Tuning an antibody Fv against a DUF971 protein

The target is a DUF971 domain-containing protein from the Terrabacteria group: MSPISEIVNPIGVELDETARVMRIRWDDGHLGEWRWTDLRRACPCALCAGEGNLPGVVTLETYLTPEQTTMERVKWIGRYALAPIWADGHDTGLFTYLRLREICQCAEHLPSTDDA

The starting Fv, with VH and VL each numbered sequentially: VH: QVQLLESGGKLVKPGGSLRLSCAASGFTFSKHYMIWIRQAPGKGLEWISYILKDNRYAIYADSLMGRFTISRDNAKNSLYLQMNSLRTEDTAVYYCARMNDVPVTPKGTIPIIDHWGQGTLVTVSS VL: DIVMTQSPLSLPVTPGEPASISCRSSQSVVDMNGNNMLEWYLQKPGQSPQLLIYLASNRASGVPDRFSGSGSGTDFTLKISRVEAEDAGVYYCMQSVQTPYTFGGGTKVEIK

Here is the predicted structure of the unmutated complex.
């Protein structure tokens, strides 16, 4: 089930170095947010996530260094994806904007941990 | 000096298969997205497919999906195109090309196609 | 698919005179950050294509300053201020904002 059935386009991307989040404003008015550490753990590349029968090297329990979780730059792939460029030099993970909307950590999409 | 050298183009019969290779040198191959583009004789350019830094992420032109497979071997600095079920309309010069990142803001880059190989001719004919 | 339409298809030019090539897209080629995802390539006779202009208006390394690109959105122009014999060939525009990446049909520049 997809809560987003319309074609939506990002219209702005911000890296907030103090909060260590990436934010995307979409053309439907939504403001999406992702913690850098969570994006690195969700990296879909073959090394981090695994490929075929080979397990990935990044799990929920894997210690990630500050360099591995500092997003220095972003590579823009047309209108459909971005690839973070991390301070450790890792840049092989491609996140589609559809995927990013699925894992958005904004108040509208993320179950609140503060409600606990 | 960036160099891309395609090989493997030859005459094949319709329904046949062929594997093209592209040898890369003069740059760190594993850090670049790679692309195949073709040009039928006397015609314009047609994008076939690109591949990111590993074999997990490849995107194809819809009309070629299922018949062509792009792959790379970063240890051998090589890009490949496996072509199956060849048709006469697949007759073309096949180019490999490199994408290279250009900065557009202090925090953002965009990959662009900045270097093409010499091409290798594939002829599909009875 | 985004259709790229170039004009003219053929452009005979006297050496030393200006040339202008138009490229129009069926949809905007602007990405989410306002970048025009539009490149120009030159294919000289018997050669593979070479990059001239990237992101609508930036000259690639080694490209003479007589080449300039302009435009935005759906309407783009490549200009050559004074054509030289070595500029002969087929010029292609390409969009890379979405797959499939698509090229214009080409403009053949001929030196008269």
């Amino acid at each position: 089930m997809s809560p987003i059935s319309e074609i939506v386009n990002p219209i702005g991307v911000e890296l907030d170095e103090t909060a260590r989040v990436m934010r995307i404003r979409w053309d439907d008015g939504h403001l999406g947010e992702w913690r850098w550490t969570d994006l690195r753990r969700a990296c879909p590349c073959a090394l981090c996530a695994g490929e075929g029968n080979l397990p990935g090297v990044v799990t929920l329990e894997t210690y990630l260094t500050p360099e591995q979780t500092t997003m220095e730059r972003v590579k823009w792939i047309g209108r459909y994806a971005l690839a973070p460029i991390w301070a450790d030099g890792h840049d092989t993970g491609l996140f589609t904007y559809l995927r990013l909307r699925e894992i958005c950590q904004c108040a509208e999409h993320l179950p609140s941990t503060d409600d606990a | 000096q960036v160099q891309l050298l395609e090989s493997g183009g030859k005459l094949v019969k319709p329904g046949g298969s062929l594997r093209l290779s592209c040898a890369a040198s003069g740059f760190t191959f594993s850090k670049h997205y790679m692309i195949w583009i073709r040009q039928a004789p006397g015609k314009g350019l047609e994008w076939i497919s690109y591949i990111l830094k590993d074999n997990r992420y490849a995107i194809y032109a819809d009309s070629l999906m299922g018949r062509f497979t792009i792959s790379r071997d970063n240890a051998k600095n090589s890009l490949y195109l496996q072509m199956n079920s060849l048709r006469t309309e697949d007759t073309a010069v096949y180019y490999c090309a490199r994408m290279n990142d250009v900065p557009v803001t202090p925090k953002g880059t965009i990959p662009i196609i900045d270097h093409w190989g010499q091409g290798t001719l594939v002829t599909v004919s009875s | 698919d985004i259709v790229m339409t170039q004009s003219p298809l053929s452009l005979p030019v006297t050496p030393g005179e200006p040339a202008s090539i138009s490229c129009r897209s069926s949809q905007s080629v602007v990405d989410m950050n306002g970048n025009n995802m539009l490149e120009w390539y030159l294919q000289k006779p018997g050669q593979s294509p070479q990059l001239l202009i990237y992101l609508a208006s930036n000259r690639a390394s080694g490209v003479p300053d007589r080449f300039s690109g302009s435009g935005s959105g759906t309407d783009f122009t490549l200009k050559i201020s004074r054509v030289e014999a070595e500029d002969a060939g087929v010029y292609y525009c390409m969009q890379s904002v979405q797959t499939p990446y698509t090229f214009g049909g080409g403009t053949k520049v001929e030196i008269k």

Nothing here comes from a binding experiment; every structure and outcome is predicted.

What does VH T109→V do to a CDR-H3 residue whose backbone hydrogen-bonds to the backbone of target V74 and W76? Predicted affinity is higher, and this variant becomes the best design so far. Valine keeps those bonds and also rests against target K75. It has nearly the shape of threonine, with a methyl in place of the hydroxyl, so it probably suits the hydrocarbon stem of the lysine while preserving the pairing with the target's strand.

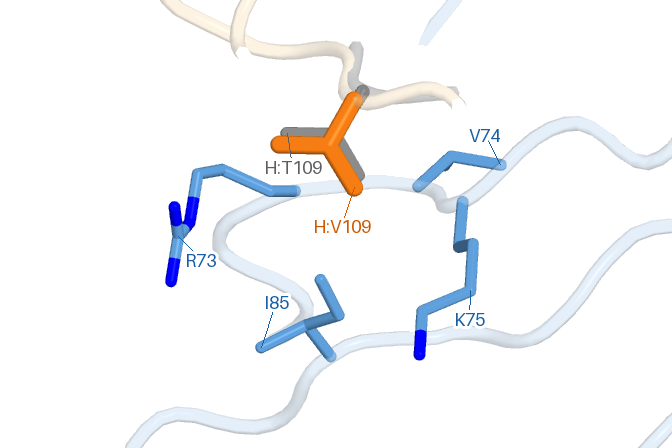
VH T109→V beside target R73, V74 and K75, with the old side chain in gray, the new one in orange and target residues in blue. These views use one predicted model apiece and draw its polar contacts as dashes; some don't hold up in repeat predictions, and the text doesn't count them.

VH R56 hydrogen-bonds to the backbone of target P44 and C45 and lies against P44 and A46, while VH V104 touches target W76. How do VH R56→E and V104→T fare together? The pair is predicted to weaken binding and is dropped. The complex cannot be modelled reliably, so the new contacts are unknown. Glutamate cannot donate hydrogen bonds as arginine does, and threonine is a more polar partner for tryptophan, so either swap could be responsible.

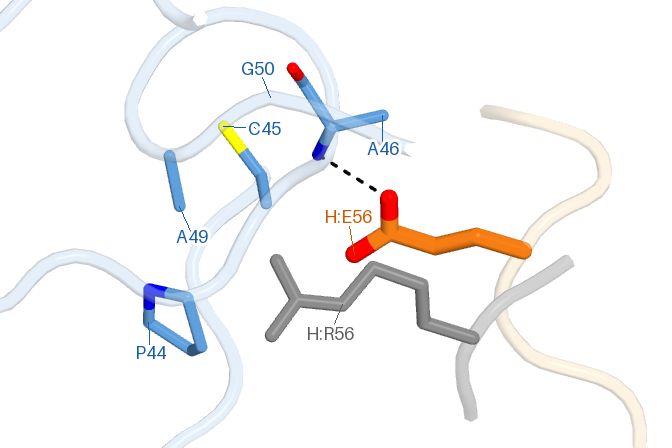
VH R56→E near target P44, C45 and A46.

VH K107 forms a salt bridge with target E17 and pairs its backbone with that of target V74. What follows from VH K107→E? Predicted affinity is lower, so lysine stays. No dependable binding geometry emerges, but a likely cause is repulsion: the swap puts a negative charge beside target E17, with target E72 also nearby.

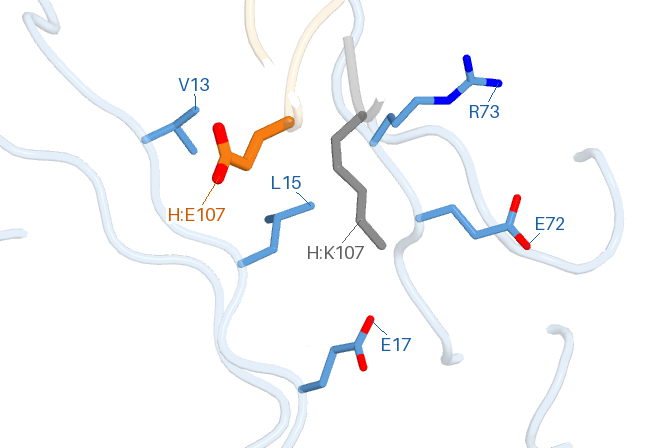
VH K107→E with target L15, E17 and E72.

Does VL D31→N matter, given that this CDR-L1 aspartate only grazes target R79? The swap is predicted to strengthen binding and is carried forward. Asparagine makes only faint contact with target W76 and G78, but in CDR-L3, VL T99 now meets target Y80 and VL Y101 hydrogen-bonds to it. Removing the charge while keeping the size may let the VL loops settle differently, though the residue's own contacts do not explain the gain.

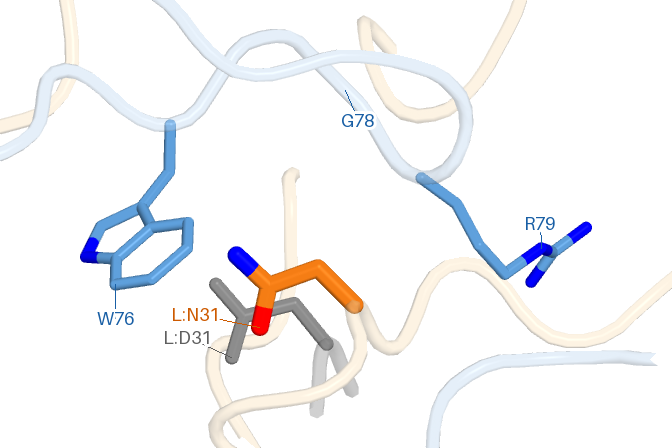
VL D31→N next to target W76, G78 and R79.

VH P103 has no lasting contact with the target, and VL N33 leans on target W76. What happens with VH P103→E and VL N33→F? Predicted affinity is far lower, and the variant is set aside. The glutamate finds no steady partner, and the phenylalanine only brushes target V13 and W76. The Fv shifts, losing the close contact of VH K53 with target D91 and the backbone hydrogen bonds from VL S28 and V30 to target R79. That movement probably accounts for the loss, but it cannot be assigned to either swap alone.

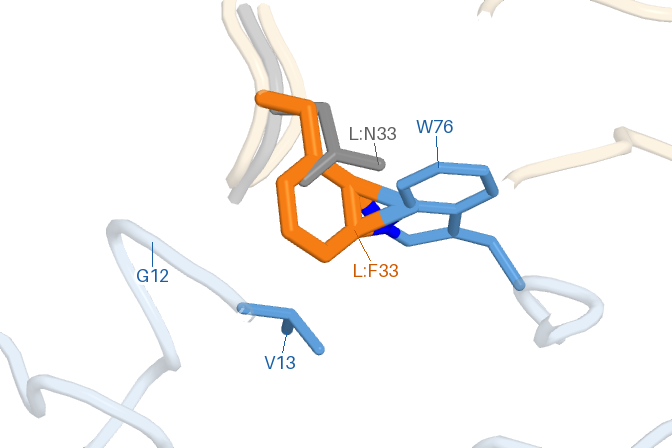
VL N33→F with target G12, V13 and W76.

What about VL Q98→K, at a CDR-L3 position that lightly touches target R79 and Y80? This swap is predicted to weaken binding greatly, and glutamine is retained. The variant has no trustworthy placement on the target. A positive charge so close to target R79 is a plausible cause, since charges can repel even where side chains hardly meet.

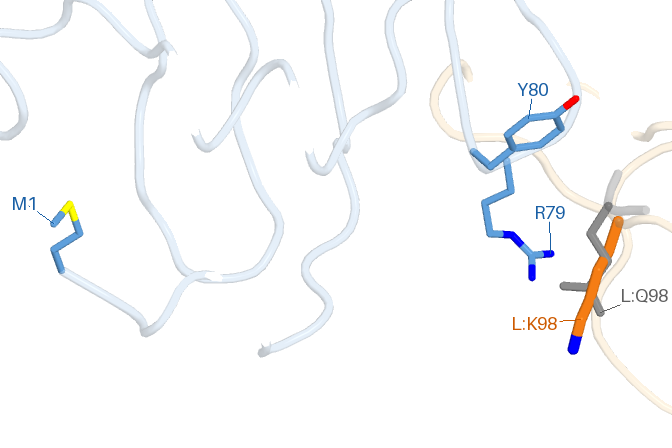
VL Q98→K beside target R79 and Y80.

VH Y50 hydrogen-bonds to target Y80, VL T99 sits against the same tyrosine, and VL N31 skims target W76 and G78. What comes of combining VH Y50→K, VL N31→L and VL T99→A? The result is a much lower predicted affinity, and none of the swaps is kept. The modelled complex is too uncertain to show new contacts. Changing both of these partners of target Y80 may strip away its support, although the leucine could also be at fault.

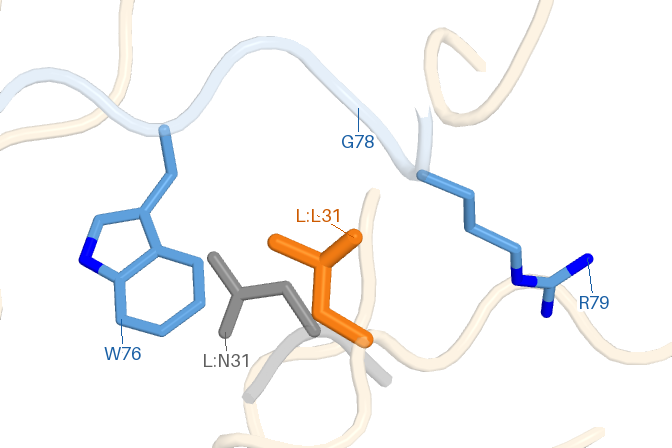
VL N31→L near target W76, G78 and R79.

VH Y33 and P111 both lie against target K75 and I77, while VH R56 now touches target A46. How does a variant with VH Y33→F, R56→G and P111→E compare? Binding is predicted to weaken sharply, leaving the best design so far as it was. Without a reliable structure, the cause stays open. Glycine removes a contacting side chain and loosens its loop, and glutamate brings a charge close to the nonpolar target I77. Either could contribute.

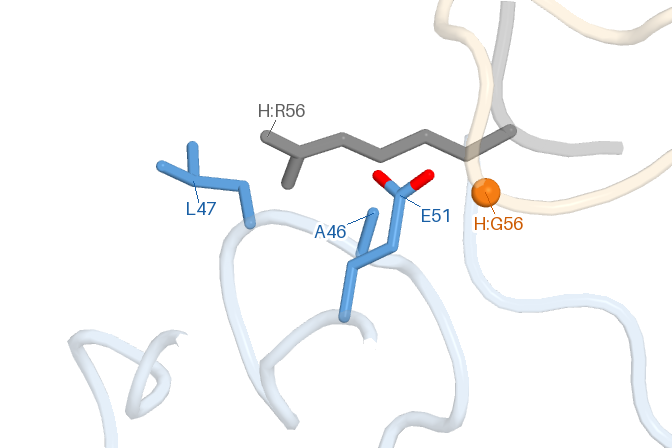
VH R56→G with target A46, L47 and E51.

What if the only swap is VH P111→D, replacing the proline that contacts target K75 and I77? Predicted affinity is again far lower, so proline remains. No clear binding arrangement is found. Although aspartate might seem a natural partner for target K75, its short, charged side chain probably pays heavily for shedding water beside target I77.

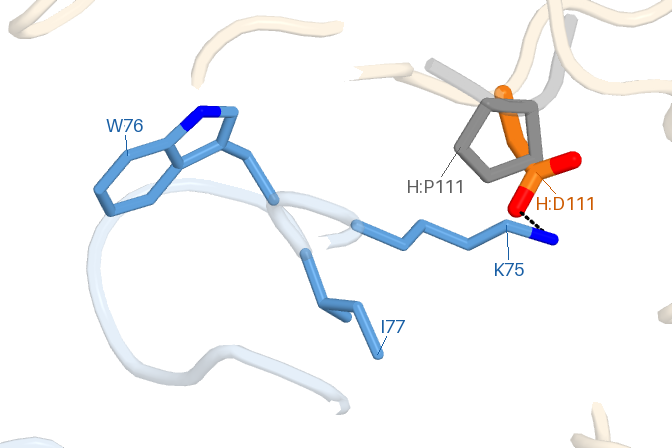
VH P111→D alongside target K75, W76 and I77.

VH Y57 rests on target L94, and VH G108 only just reaches target V74 and W76. What do VH Y57→H and G108→F bring? Together they are predicted to strengthen binding, and both enter the best design so far. Histidine keeps the contact with target L94, while phenylalanine settles against target V13, V74 and W76. VH L52, K107 and V109 gain contacts with target I77, E17 and R73, respectively. In exchange, VH P111 leaves target I77, VL N33 leaves target W76, and VL V30 loses its backbone hydrogen bond to target R79. Covering a hydrophobic patch with a ring is the likeliest source of the gain, though the histidine may share in it.

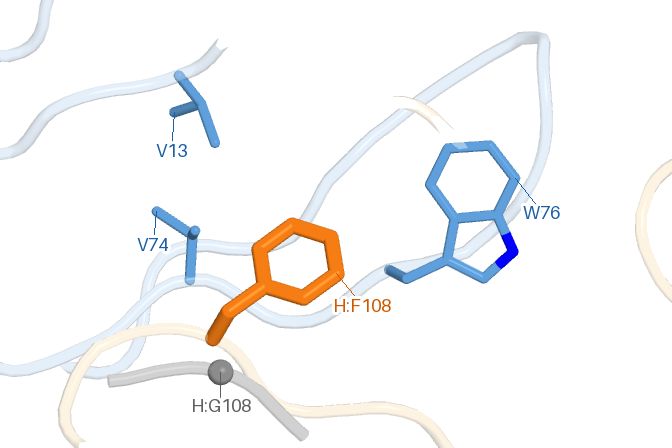
VH G108→F with target V13, V74 and W76.

VH D101 lies against target K75 and forms a salt bridge with it. What is the effect of VH D101→G? It is predicted to weaken binding by a wide margin, and aspartate stays. The Fv can no longer be placed with confidence. Glycine probably leaves target K75 without a countercharge, and it may also make CDR-H3 too flexible.

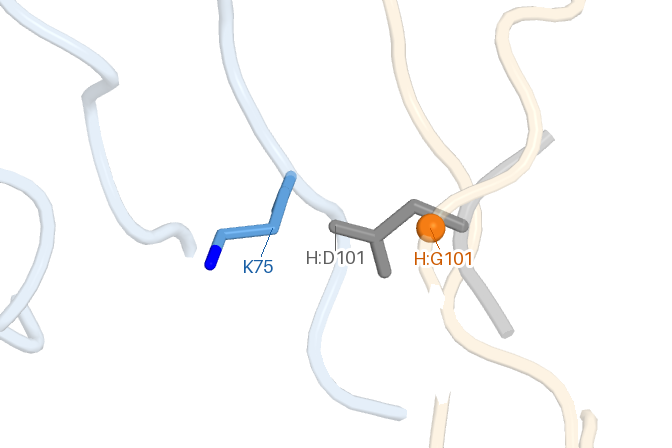
VH D101→G and target K75.

VH K107 now touches target L15 and E17, in addition to its salt bridge with E17 and its backbone bond to target V74. How does VH K107→Y fare? Predicted affinity is about the same, so the best design so far keeps lysine. Tyrosine preserves the backbone bond and the contact with target L15 but gives up the salt bridge. A positive charge therefore seems dispensable here, which suggests that the earlier glutamate suffered mainly from repulsion.

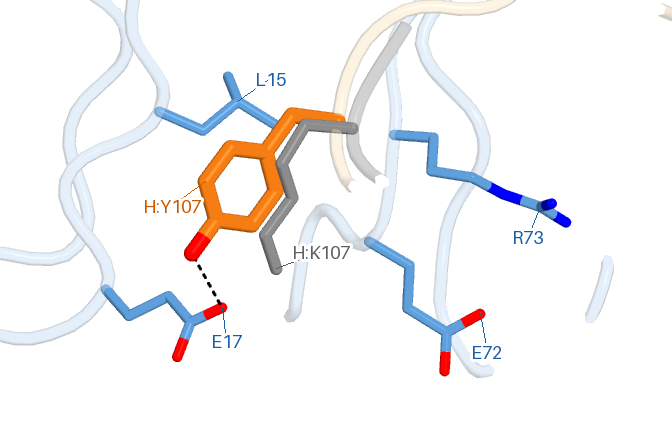
VH K107→Y near target L15, E17 and E72.

VL V97 sits against target R79. What does the longer side chain of VL V97→L do? Predicted affinity comes out lower, and valine is kept. Leucine reaches target W76 as well as R79, but VH I110 loses touch with W76, VH L52 parts from target I77, and VL S28 loses its backbone hydrogen bond to target R79. The extra bulk may displace neighbors whose contacts are worth more than the one it adds.

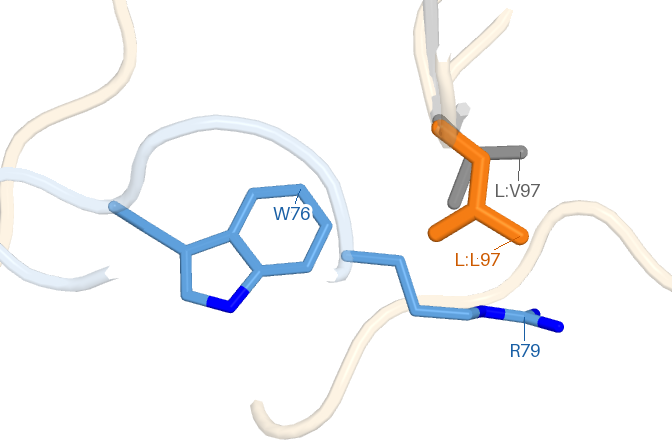
VL V97→L with target W76 and R79.

What happens with VH P111→T, now that the proline contacts only target K75? Predicted affinity hardly moves, and the swap is not adopted. Threonine makes no persistent contact with the target. Elsewhere, VL M32 reaches target G12 and VL V97 pairs its backbone with target R79, while VH Y50 loses its hydrogen bond to target Y80 and VH L52 leaves target I77. These changes may cancel out. Proline itself appears unnecessary, pointing to charge as the likely trouble with aspartate.

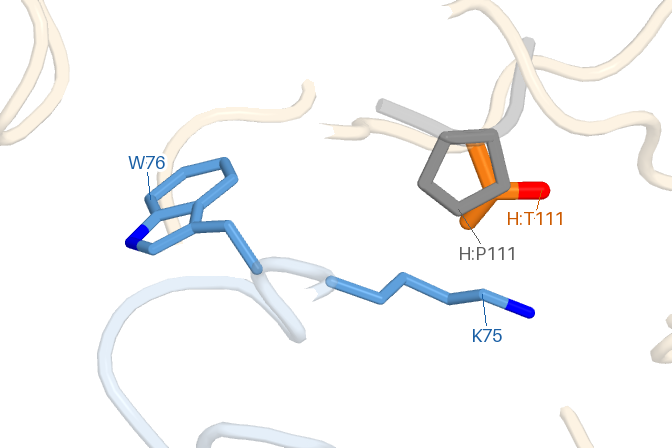
VH P111→T beside target K75 and W76.

VH F108 covers target V13, V74 and W76. How does another hydrophobic residue compare, in VH F108→L? Predicted affinity is much lower, so phenylalanine stays. Leucine contacts only target V74, and VH L52 again loses target I77. Because this swap comes alone, it supports a major role for the ring, whose broad, flat face probably spans a patch that leucine cannot.

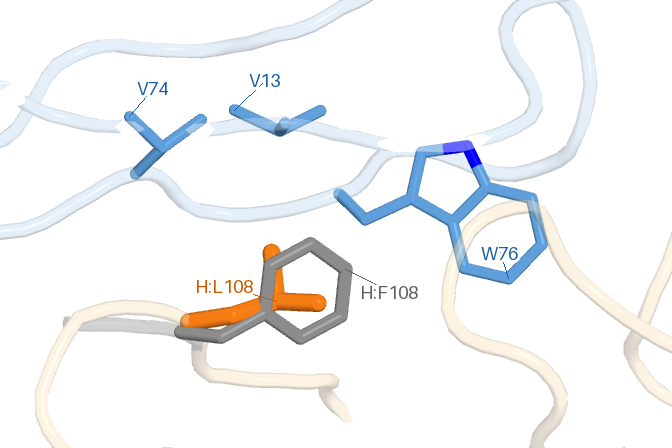
VH F108→L next to target V13, V74 and W76.

VH Y33 touches target K75 and I77, VH K107 engages target L15, E17 and the backbone of V74, and VL N33 now lacks a steady partner. What results from VH Y33→F, VH K107→Y and VL N33→F together? The combination is predicted to strengthen binding and becomes the best design so far. VH F33 keeps the old contacts, and VH Y107 holds on to target L15 and V74 while hydrogen-bonding to E17. VL F33 nestles among target P10, I11, G12, V13, W76 and L82. VH R56 gains a salt bridge with target E51, VH F108 reaches target L82, and VL M32 meets target R79. Meanwhile, VH Y50 and I59 let go of target Y80, and VH L52 of target I77.

Burial of the VL ring is the most plausible reason, but no variant isolates it. The same swap appeared earlier in a variant with far lower predicted affinity, so its effect may depend on its surroundings, which now include VH F108.

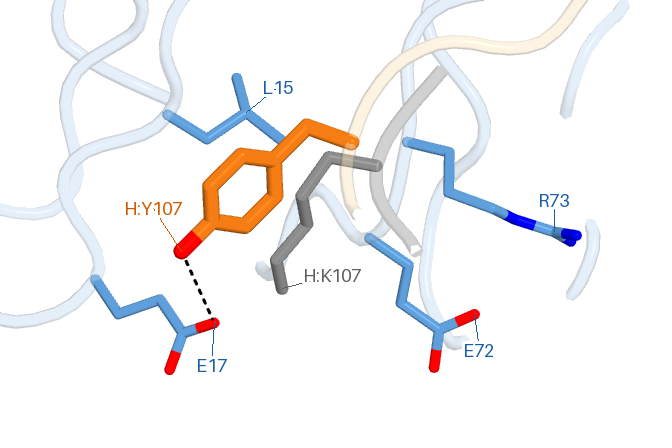
VH K107→Y with target L15, E17, E72 and R73.

VH P103 and T105 make no stable contact with the target, while VH P111 touches target K75. What do VH P103→E, T105→S and P111→T change? Predicted affinity is essentially unchanged, and the swaps are not carried forward. Glutamate forms a salt bridge with target R73, serine stays free, and threonine contacts target K75. VH L52 regains target I77, and VH F108 and VL M32 reach target V13. However, VH K53 loses its close contact with target D91 and T92, as does VH F108 with target W76. The losses probably offset the gains, and a salt bridge at the edge of an interface often adds little.

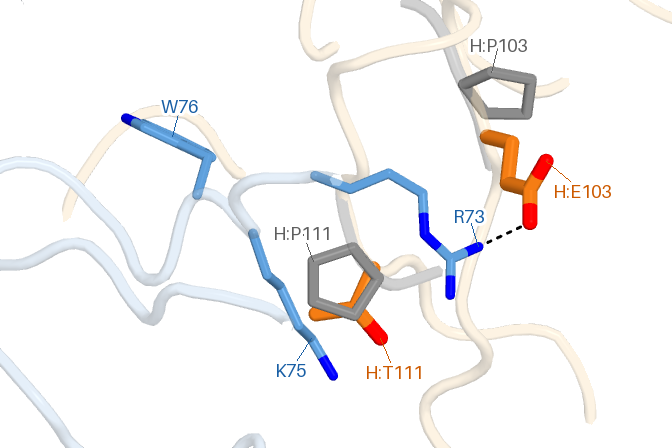
VH P111→T and P103→E with target R73, K75 and W76.

The best design overall carries VH Y33→F, Y57→H, K107→Y, G108→F and T109→V, together with VL D31→N and N33→F. Its predicted affinity is far higher than that of the starting Fv, and its interface is modelled with moderate confidence.

Its sequence is: VH: QVQLLESGGKLVKPGGSLRLSCAASGFTFSKHFMIWIRQAPGKGLEWISYILKDNRHAIYADSLMGRFTISRDNAKNSLYLQMNSLRTEDTAVYYCARMNDVPVTPYFVIPIIDHWGQGTLVTVSS VL: DIVMTQSPLSLPVTPGEPASISCRSSQSVVNMFGNNMLEWYLQKPGQSPQLLIYLASNRASGVPDRFSGSGSGTDFTLKISRVEAEDAGVYYCMQSVQTPYTFGGGTKVEIK

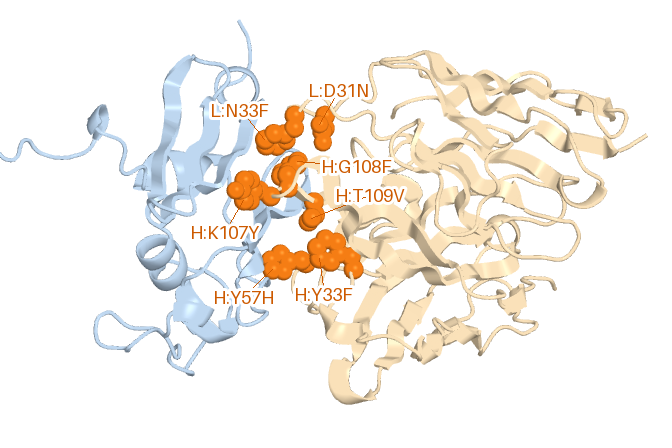
The whole final complex, with the target in pale blue, the Fv in pale orange and the side chains that differ from the start as orange spheres.

For this target, the predictions favor a binder that pairs with the backbone of target V74 and W76, here through VH positions 107 and 109, and surrounds target W76 with nonpolar side chains. Valine is preferred to threonine at VH 109, and phenylalanine is strongly preferred to leucine at VH 108. VH I110, VL M32 and, in this setting, VL F33 extend that hydrophobic cover. Target K75 calls for an acidic partner at VH 101, with VH F33 and P111 alongside. VH 107 accepts lysine or tyrosine, VH 111 tolerates threonine, and VL 31 does better with asparagine than with aspartate.

The predictions disfavor an acidic residue at VH 107 or 111, lysine at VL 98 near target R79, the extra bulk of leucine at VL 97, and removal of the VH D101 side chain. They also lean toward keeping VH R56 and Y50, though these are only ever replaced alongside other swaps.